The target is a WbuC family cupin fold metalloprotein from Sphingomonadales.

Target sequence: MPNLADLTPAFLDELSEAALRSDRRRMHYCIHADHSDPVQMMVNAVAPDSYIRPHRHSLDPKVEHLSALRGTFACFVFDDAGEVLSSKIFGEHGDAPFGITLPPEAWHTVVALDDGAILLEVKQGPFRPELAKEPADWSPEEGTAEGAALIERLRAGLPPLS

Starting minibinder sequence: MSNEIYVEEGKEYRLELGELGYLDVSVEKDGDDIVVDLEAVDPDGEVIASSADADIVQLSNGAVIVKLDDEMSILVRYDEDKKAYKVMRLMQ

In silico complex, binder last:
């Protein structure tokens, strides 16, 4: 019987627990074998306090889709000066979309809104790490008090979830 | 190249990391505990990370995470269907 690669509930729980114990408060597992794969696919467990530095993908533009495999996320889109242009809740929340697709030129970040939240990320390969993300110059570095303050401010601007 | 392998207790296995080198792994059972021995080796044959110097954490379900460096962690859990330990590479 060939081995089926699967994403069991037990594994996803383990990935979420690993994220909570990591420095960046997130942890991913690559389903694809390496950067040369034509389909880059991964699951990313993200803690609510994990600050993903606002960025865009314009240096190596590719189709990218984000779906909420577990829990709920908010995607924030910014202008060039760092002001929020829009926000979008996605996941199992009312009439929210299950997932989103981002244009590569959009400055954005994603914030987990639930404990145990997990993204399914799908993008066109090949993956070129040095070109993959362009961080926003106005945004704080990861692991700083300013970054923690930004994620708190973004979350406070959302409408009530329940 | 793969991000996971299955290992039988007490045997040494190698997970190829492509251009990054390889990871030698063995898993032993010590009572109810899982004891994991890992060495990451670069293409020049130099050991660049080891479980001997790593943070090792046991999860609530008995699985073990070995934090090899700032980017790579290894998750080890017993797979009852395979009767072997599943060893998975995780990234930050």
């Amino acid at each position: 019987m060939p081995n089926l690669a699967d994403l069991t509930p037990a594994f996803l729980d383990e990935l979420s627990e690993a994220a909570l114990r990591s420095d960046r408060r997130r942890m991913h597992y690559c389903i694809h074998a390496d950067h040369s794969d034509p389909v880059q696919m991964m699951v990313n467990a993200v803690a609510p306090d994990s600050y993903i530095r606002p960025h865009r993908h314009s240096l190596d533009p590719k189709v990218e889709h984000l779906s909420a495999l577990r829990g709920t996320f908010a995607c924030f889109v910014f202008d060039d000066a760092g002001e929020v242009l829009s926000s979008k809740i996605f996941g199992e929340h009312g009439d929210a979309p299950f997932g989103i697709t981002l244009p590569p030129e959009a400055w954005h970040t994603v914030v987990a809104l639930d404990d145990g939240a997990i993204l399914l990320e799908v993008k066109q390969g090949p993956f070129r790490p040095e070109l993959a993300k362009e961080p926003a110059d106005w945004s704080p570095e990861e692991g700083t008090a300013e970054g923690a303050a930004l994620i708190e401010r973004l979350r406070a601007g959302l409408p009530p979830l329940s | 190249m793969s991000n996971e392998i299955y290992v039988e207790e007490g045997k040494e296995y190698r997970l190829e990391l492509g251009e990054l080198g390889y990871l030698d792994v063995s898993v032993e059972k010590d009572g109810d505990d899982i004891v994991v021995d890992l060495e990451a080796v670069d293409p020049d044959g130099e050991v660049i990370a080891s479980s001997a110097d790593a943070d090792i954490v046991q999860l609530s379900n008995g699985a073990v995470i070995v934090k090899l460096d700032d980017e790579m962690s290894i998750l080890v859990r017993y797979d009852e269907d395979k009767k072997a330990y599943k060893v998975m590479r995780l990234m930050q």

All structures and binding effects described here were predicted by computation, and none was measured experimentally.

The substitutions V57R and Q92M were predicted to be unfavorable for binding, so the starting design was kept. Binder V57, on strand 6, had rested against target R21, and arginine replaced that packing with a close approach of positive charges. In the binder's terminal loop, M92 still lay against target S22 and M27 but lost the glutamine's packing with target R24 and its hydrogen bond to that backbone. Either change could have been costly.

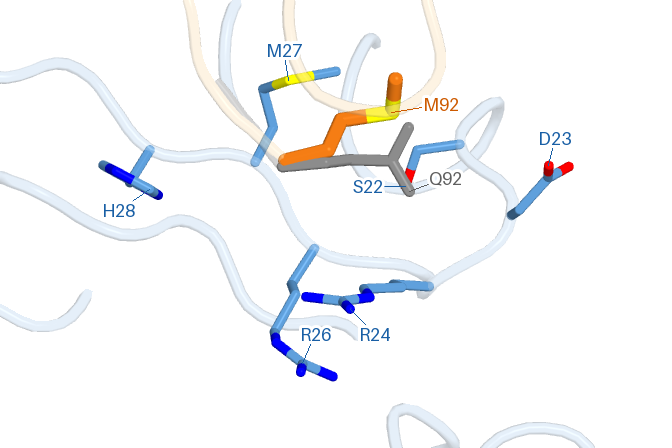
Q92M beside target S22, R24 and M27, with the old side chain in gray, the new one in orange and target residues in blue. Here and below, any dashes link polar atoms that lie close in one sampled model; the discussion ignores those that don't recur across predictions.

With L75P and Q92N in place, the modeled binder appeared to fall far short of the starting design. Binder L75, on strand 8, had packed against target F11 and E14, and binder Q92 against target S22, R24 and M27. The variant could not be placed reliably, so its contacts were unknown. Proline lacks the backbone NH used in strand pairing and may have disrupted the sheet, although the shorter side chain at binder position 92 could also have contributed.

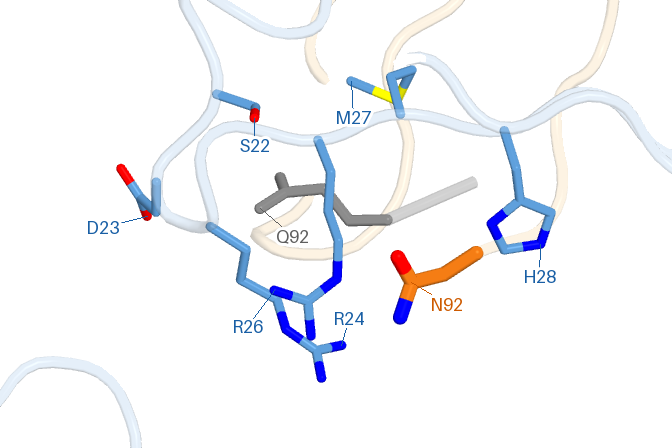
Q92N near target S22, R24 and M27, with the variant superimposed on the earlier design's pose.

The A40Y and Q58R variant, set against the starting design, was a stronger predicted binder and became the best design so far. Binder position 40, on strand 4, made no consistent target contact with either side chain. Binder position 58, on strand 6, only grazed target R21 before and after. The contacts did not explain the gain.

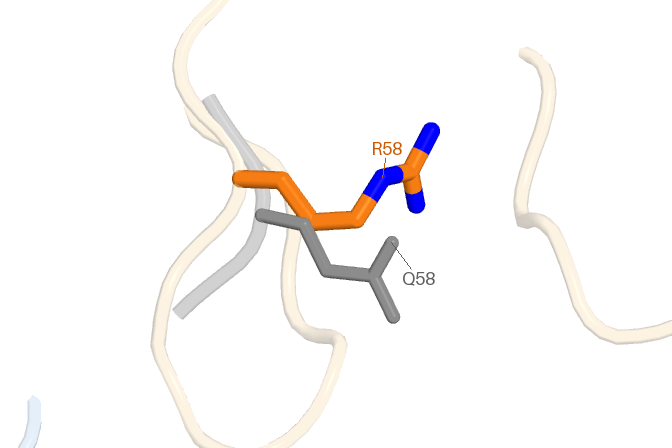
Q58R on the binder, with no target residue near enough to be drawn.

The modeled complex suggested that R89F and Q92I, versus the best design so far, greatly loosened binding, and neither was kept. The binder sat differently on the target. On its strand 9, R89 had brushed target Y29, whereas F89 hydrogen-bonded through its backbone to target H35. Binder I92 lay against target H28, away from the glutamine's place by target S22, R24 and M27. Trading polar side chains for hydrophobic ones may have destabilized the original arrangement.

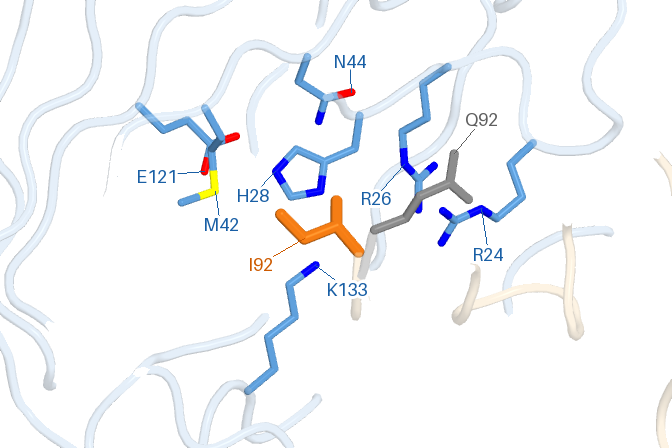
Q92I near target R24, R26 and H28, with the old binder superimposed on the new pose.

N61Y and I65V together were computed to be about neutral for binding and were not adopted. Binder N61, in a loop, had packed against and hydrogen-bonded to target E14, while tyrosine found no lasting partner. On binder strand 7, the smaller V65 scarcely reached target A18, against which isoleucine had packed. These losses may have been offset elsewhere: binder A63 settled against target E14, and binder D70 no longer sat near the similarly charged target D23.

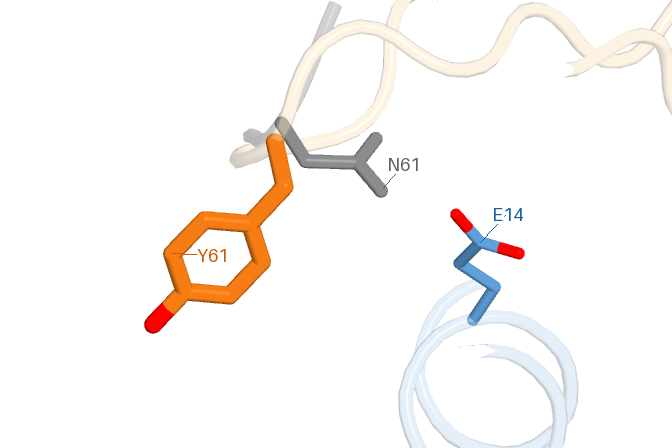
N61Y beside target E14.

With N3M and K82V in place, the binder was predicted to underperform the best design so far, which was retained. Binder loop residue N3 had packed against target Y29 and hydrogen-bonded to the backbone of target C30 and H32. Methionine lay against target Y29, C30 and A33, but had no side-chain amide to make those bonds. Binder loop position 82 had no stable contact in either design, making the lost hydrogen bonds the likelier explanation.

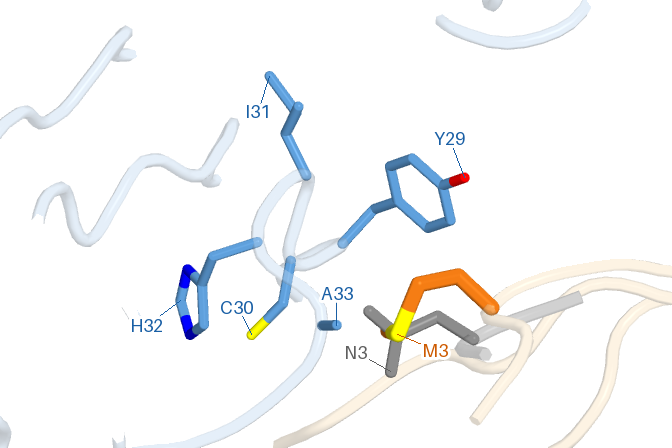
N3M beside target Y29, C30, H32 and A33.

The L20Y and R77A variant was a stronger computed binder than the best design so far, and both substitutions were carried forward. On binder strand 3, Y20 just reached target H35, where leucine had made no regular contact. On strand 8, alanine gave up the arginine's packing and salt bridge with target E14, but binder K86 took over the salt bridge. The backbone of binder R58 also gained a hydrogen bond to target R21, and the like-charge approach of binder D70 to target D23 disappeared. The benefit may have come from this wider rearrangement, and neither substitution could be credited alone.

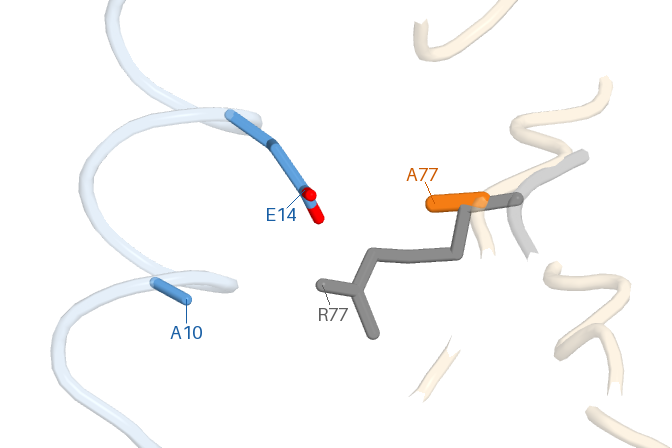
R77A near target A10 and E14.

The modeled complex suggested that M1S and I65V tightened binding, and this variant replaced the best design so far. The binder's first residue had skimmed target M1, A33 and D34, and as serine it stayed lightly in touch with A33 and D34. Binder V65 again had less contact with target A18 than isoleucine did. No new interaction accounted for the gain, and I65V had earlier brought no net benefit alongside N61Y.

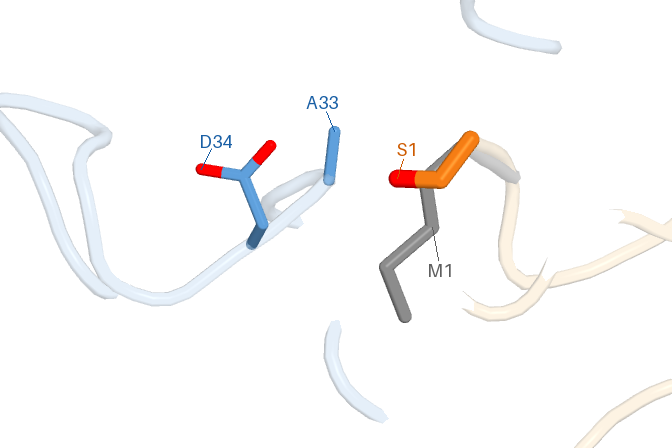
M1S near target A33 and D34.

S2G and E4Q were predicted to be roughly neutral for binding and were not kept. Glycine removed the faint contact between binder loop position 2 and target N3. On binder strand 1, E4 had packed against target N3 and hydrogen-bonded to target Y29. Glutamine instead made a hydrogen bond from its own backbone to target N3 and another to the backbone of target L4. One set of polar contacts seemed to compensate for the other.

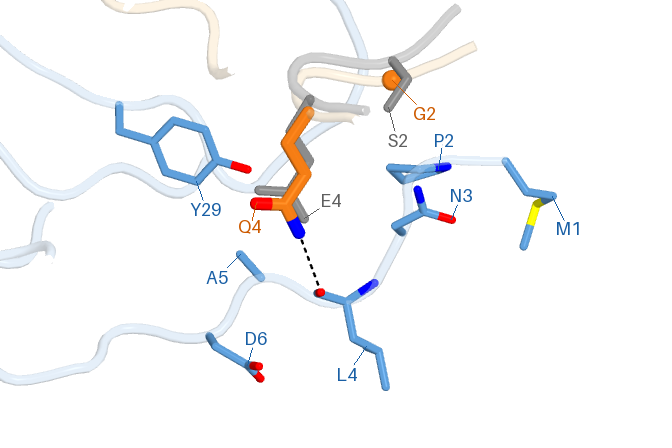
E4Q and S2G near target N3, L4 and Y29.

With I48V and S50D in place, the modeled binder appeared to match the best design so far, which stayed unchanged. Both positions lay on binder strand 5 and had no persistent target contact before or after. That probably explained why a smaller hydrophobic side chain and an added negative charge were tolerated.

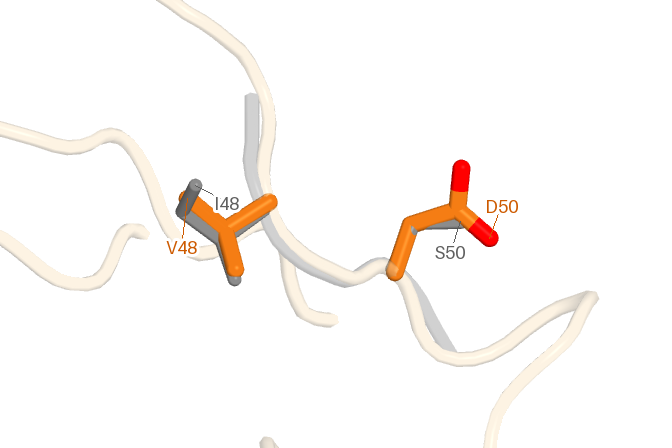
I48V and S50D on the binder, with no target residue within drawing distance.

The N3M and L90M variant, set against the best design so far, was a weaker predicted binder and was dropped. Binder M3 packed against target Y29 and C30 but again lacked the hydrogen bonds to the target backbone. On binder strand 9, L90 had nestled among target F11, L15, M27 and Y29. Methionine kept L15 and M27 and reached target A18, but left the aromatic rings. Binder E4 also lost its hydrogen bond to target Y29. The recurring loss at binder position 3 was suggestive, though this pair could not separate the causes.

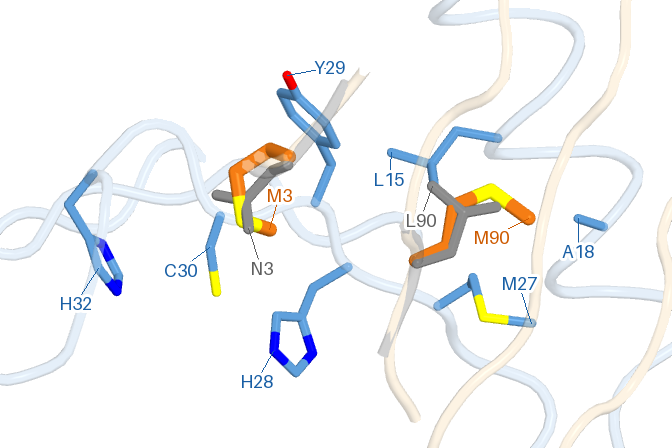
L90M and N3M near target L15, A18, M27, Y29, C30 and H32.

The modeled complex suggested that S2G and G18A, versus the best design so far, left binding essentially unchanged, and neither was retained. Binder G2 lost the serine's glancing contact with target N3. Alanine at binder position 18, on strand 2, came just within reach of target A33 and D34, which glycine had not engaged, and binder E19 gained packing against target H35. These adjustments were apparently minor or balanced each other.

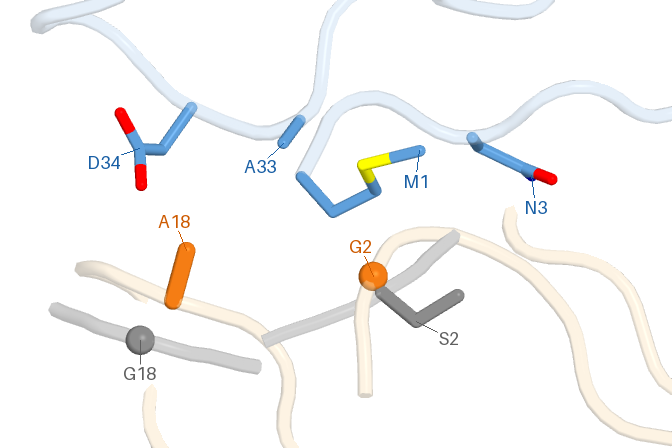
S2G and G18A near target N3, A33 and D34.

E19P and A77E were computed to be strongly unfavorable for binding and were discarded. Proline removed the hydrogen bond from binder loop residue E19 to target H35. Binder A77 had only grazed target E14, and glutamate put a negative charge beside that acidic residue. The salt bridge from binder K86 to target E14 disappeared, as did the packing of binder L75 against target F11 and E14, although binder Q92 regained its bond to the target R24 backbone. Repulsion plausibly disturbed this helix contact, but the proline may have shared the blame.

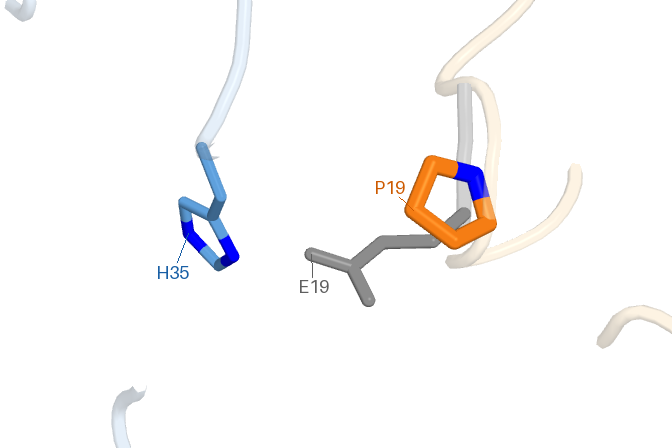
E19P beside target H35.

With S2G and Y6D in place, the binder was predicted to perform about as well as the best design so far, which was kept. Binder S2, in the opening loop, and Y6, on strand 1, had each made only marginal contact with target N3, and neither replacement maintained it. Those contacts seemed to contribute little.

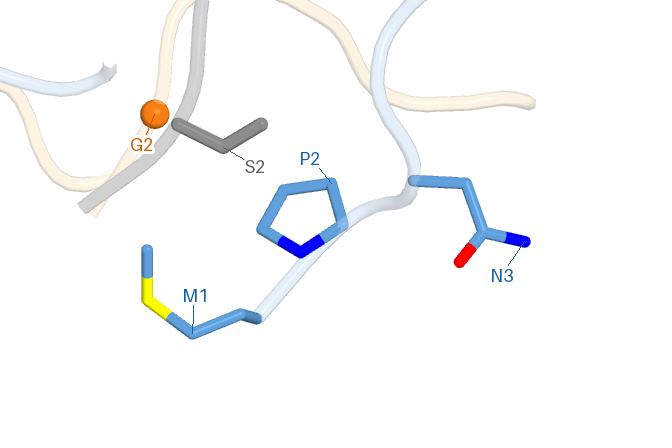
S2G near target M1, P2 and N3.

The L59F and K86H variant was a far weaker predicted binder than the best design so far and was set aside. On binder strand 6, F59 packed against target E14 and E17 as leucine had, but neighboring binder S60 lost its backbone and side-chain hydrogen bonds to E17. On strand 9, histidine, shorter than lysine and usually uncharged, did not preserve the salt bridge to target E14. Binder D70 also moved close to the negative charge of target D23. The bulky ring, the missing positive charge or both could have been responsible.

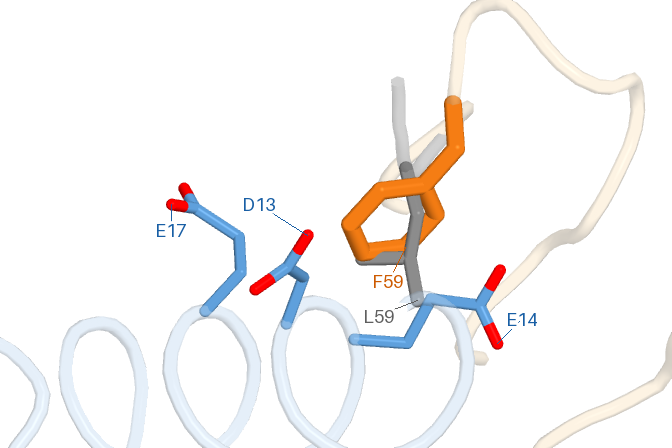
L59F near target D13, E14 and E17, with the old binder superimposed on the new pose.

The modeled complex suggested that Y6D and L90M did not appreciably change binding, so the best design so far stood. Binder D6 lost the tyrosine's slight contact with target N3, and binder M90 again traded target F11 and Y29 for target A18. Binder E4 lost its hydrogen bond to target Y29, while binder Q92 gained one to the target R24 backbone. Tolerance of L90M here pointed toward N3M as the liability in their earlier pairing.

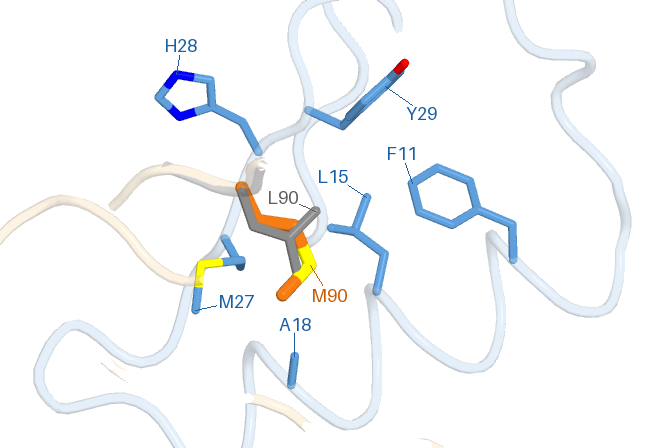
L90M among target F11, L15, A18, M27 and Y29.

S2V and R58Y were predicted to be about neutral for binding and were not carried forward. Valine at binder position 2 gave up the light touch on target N3. At binder position 58, tyrosine kept the hydrogen bond to target R21. That bond came from the binder's backbone, which probably explained why such different side chains served equally well.

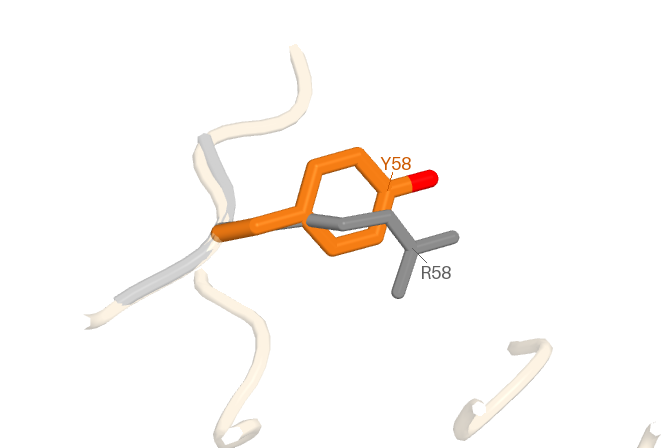
R58Y on the binder, with no target residue close enough to appear.

The best design overall carried M1S, L20Y, A40Y, Q58R, I65V and R77A. It was predicted to bind far better than the starting design, with a confidently modeled interface.

Final sequence: SSNEIYVEEGKEYRLELGEYGYLDVSVEKDGDDIVVDLEYVDPDGEVIASSADADIVRLSNGAVVVKLDDEMSILVAYDEDKKAYKVMRLMQ

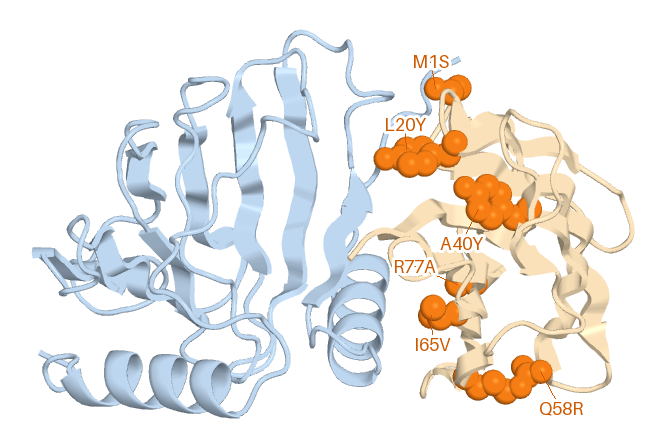
The whole final complex, with the target in pale blue, the binder in pale orange and side chains that differ from the start as orange spheres.

The predictions favored a hydrophobic center on the binder's strands. Binder L75, M88 and L90 covered target F11, with L90 also reaching target L15, M27 and Y29, while binder M91 paired backbone to backbone with target H28. Methionine appeared tolerable at binder position 90. Along the target helix, the preferred design placed aliphatic V57 against target R21 and L59 against target E14 and E17.

Around that center, the predictions favored specific polar partners: binder N3 for the target C30 and H32 backbone, binder S60 for target E17, binder E19 for target H35, and binder Q92 beside target S22, R24 and M27. Binder K86 and K67 supplied positive charges for target E14 and D23, respectively, with a small, uncharged residue at binder position 77. Binder positions 2, 4, 6, 18, 48, 50 and 58 accepted the changes tried.

The computed setbacks argued against like charges beside target E14 or R21, proline at binder position 19 or 75, extra bulk at 59 combined with loss of K86, and replacement of the binder's amide side chains at 3 and 92. Because substitutions always came in pairs, each of these single-position preferences remained an inference.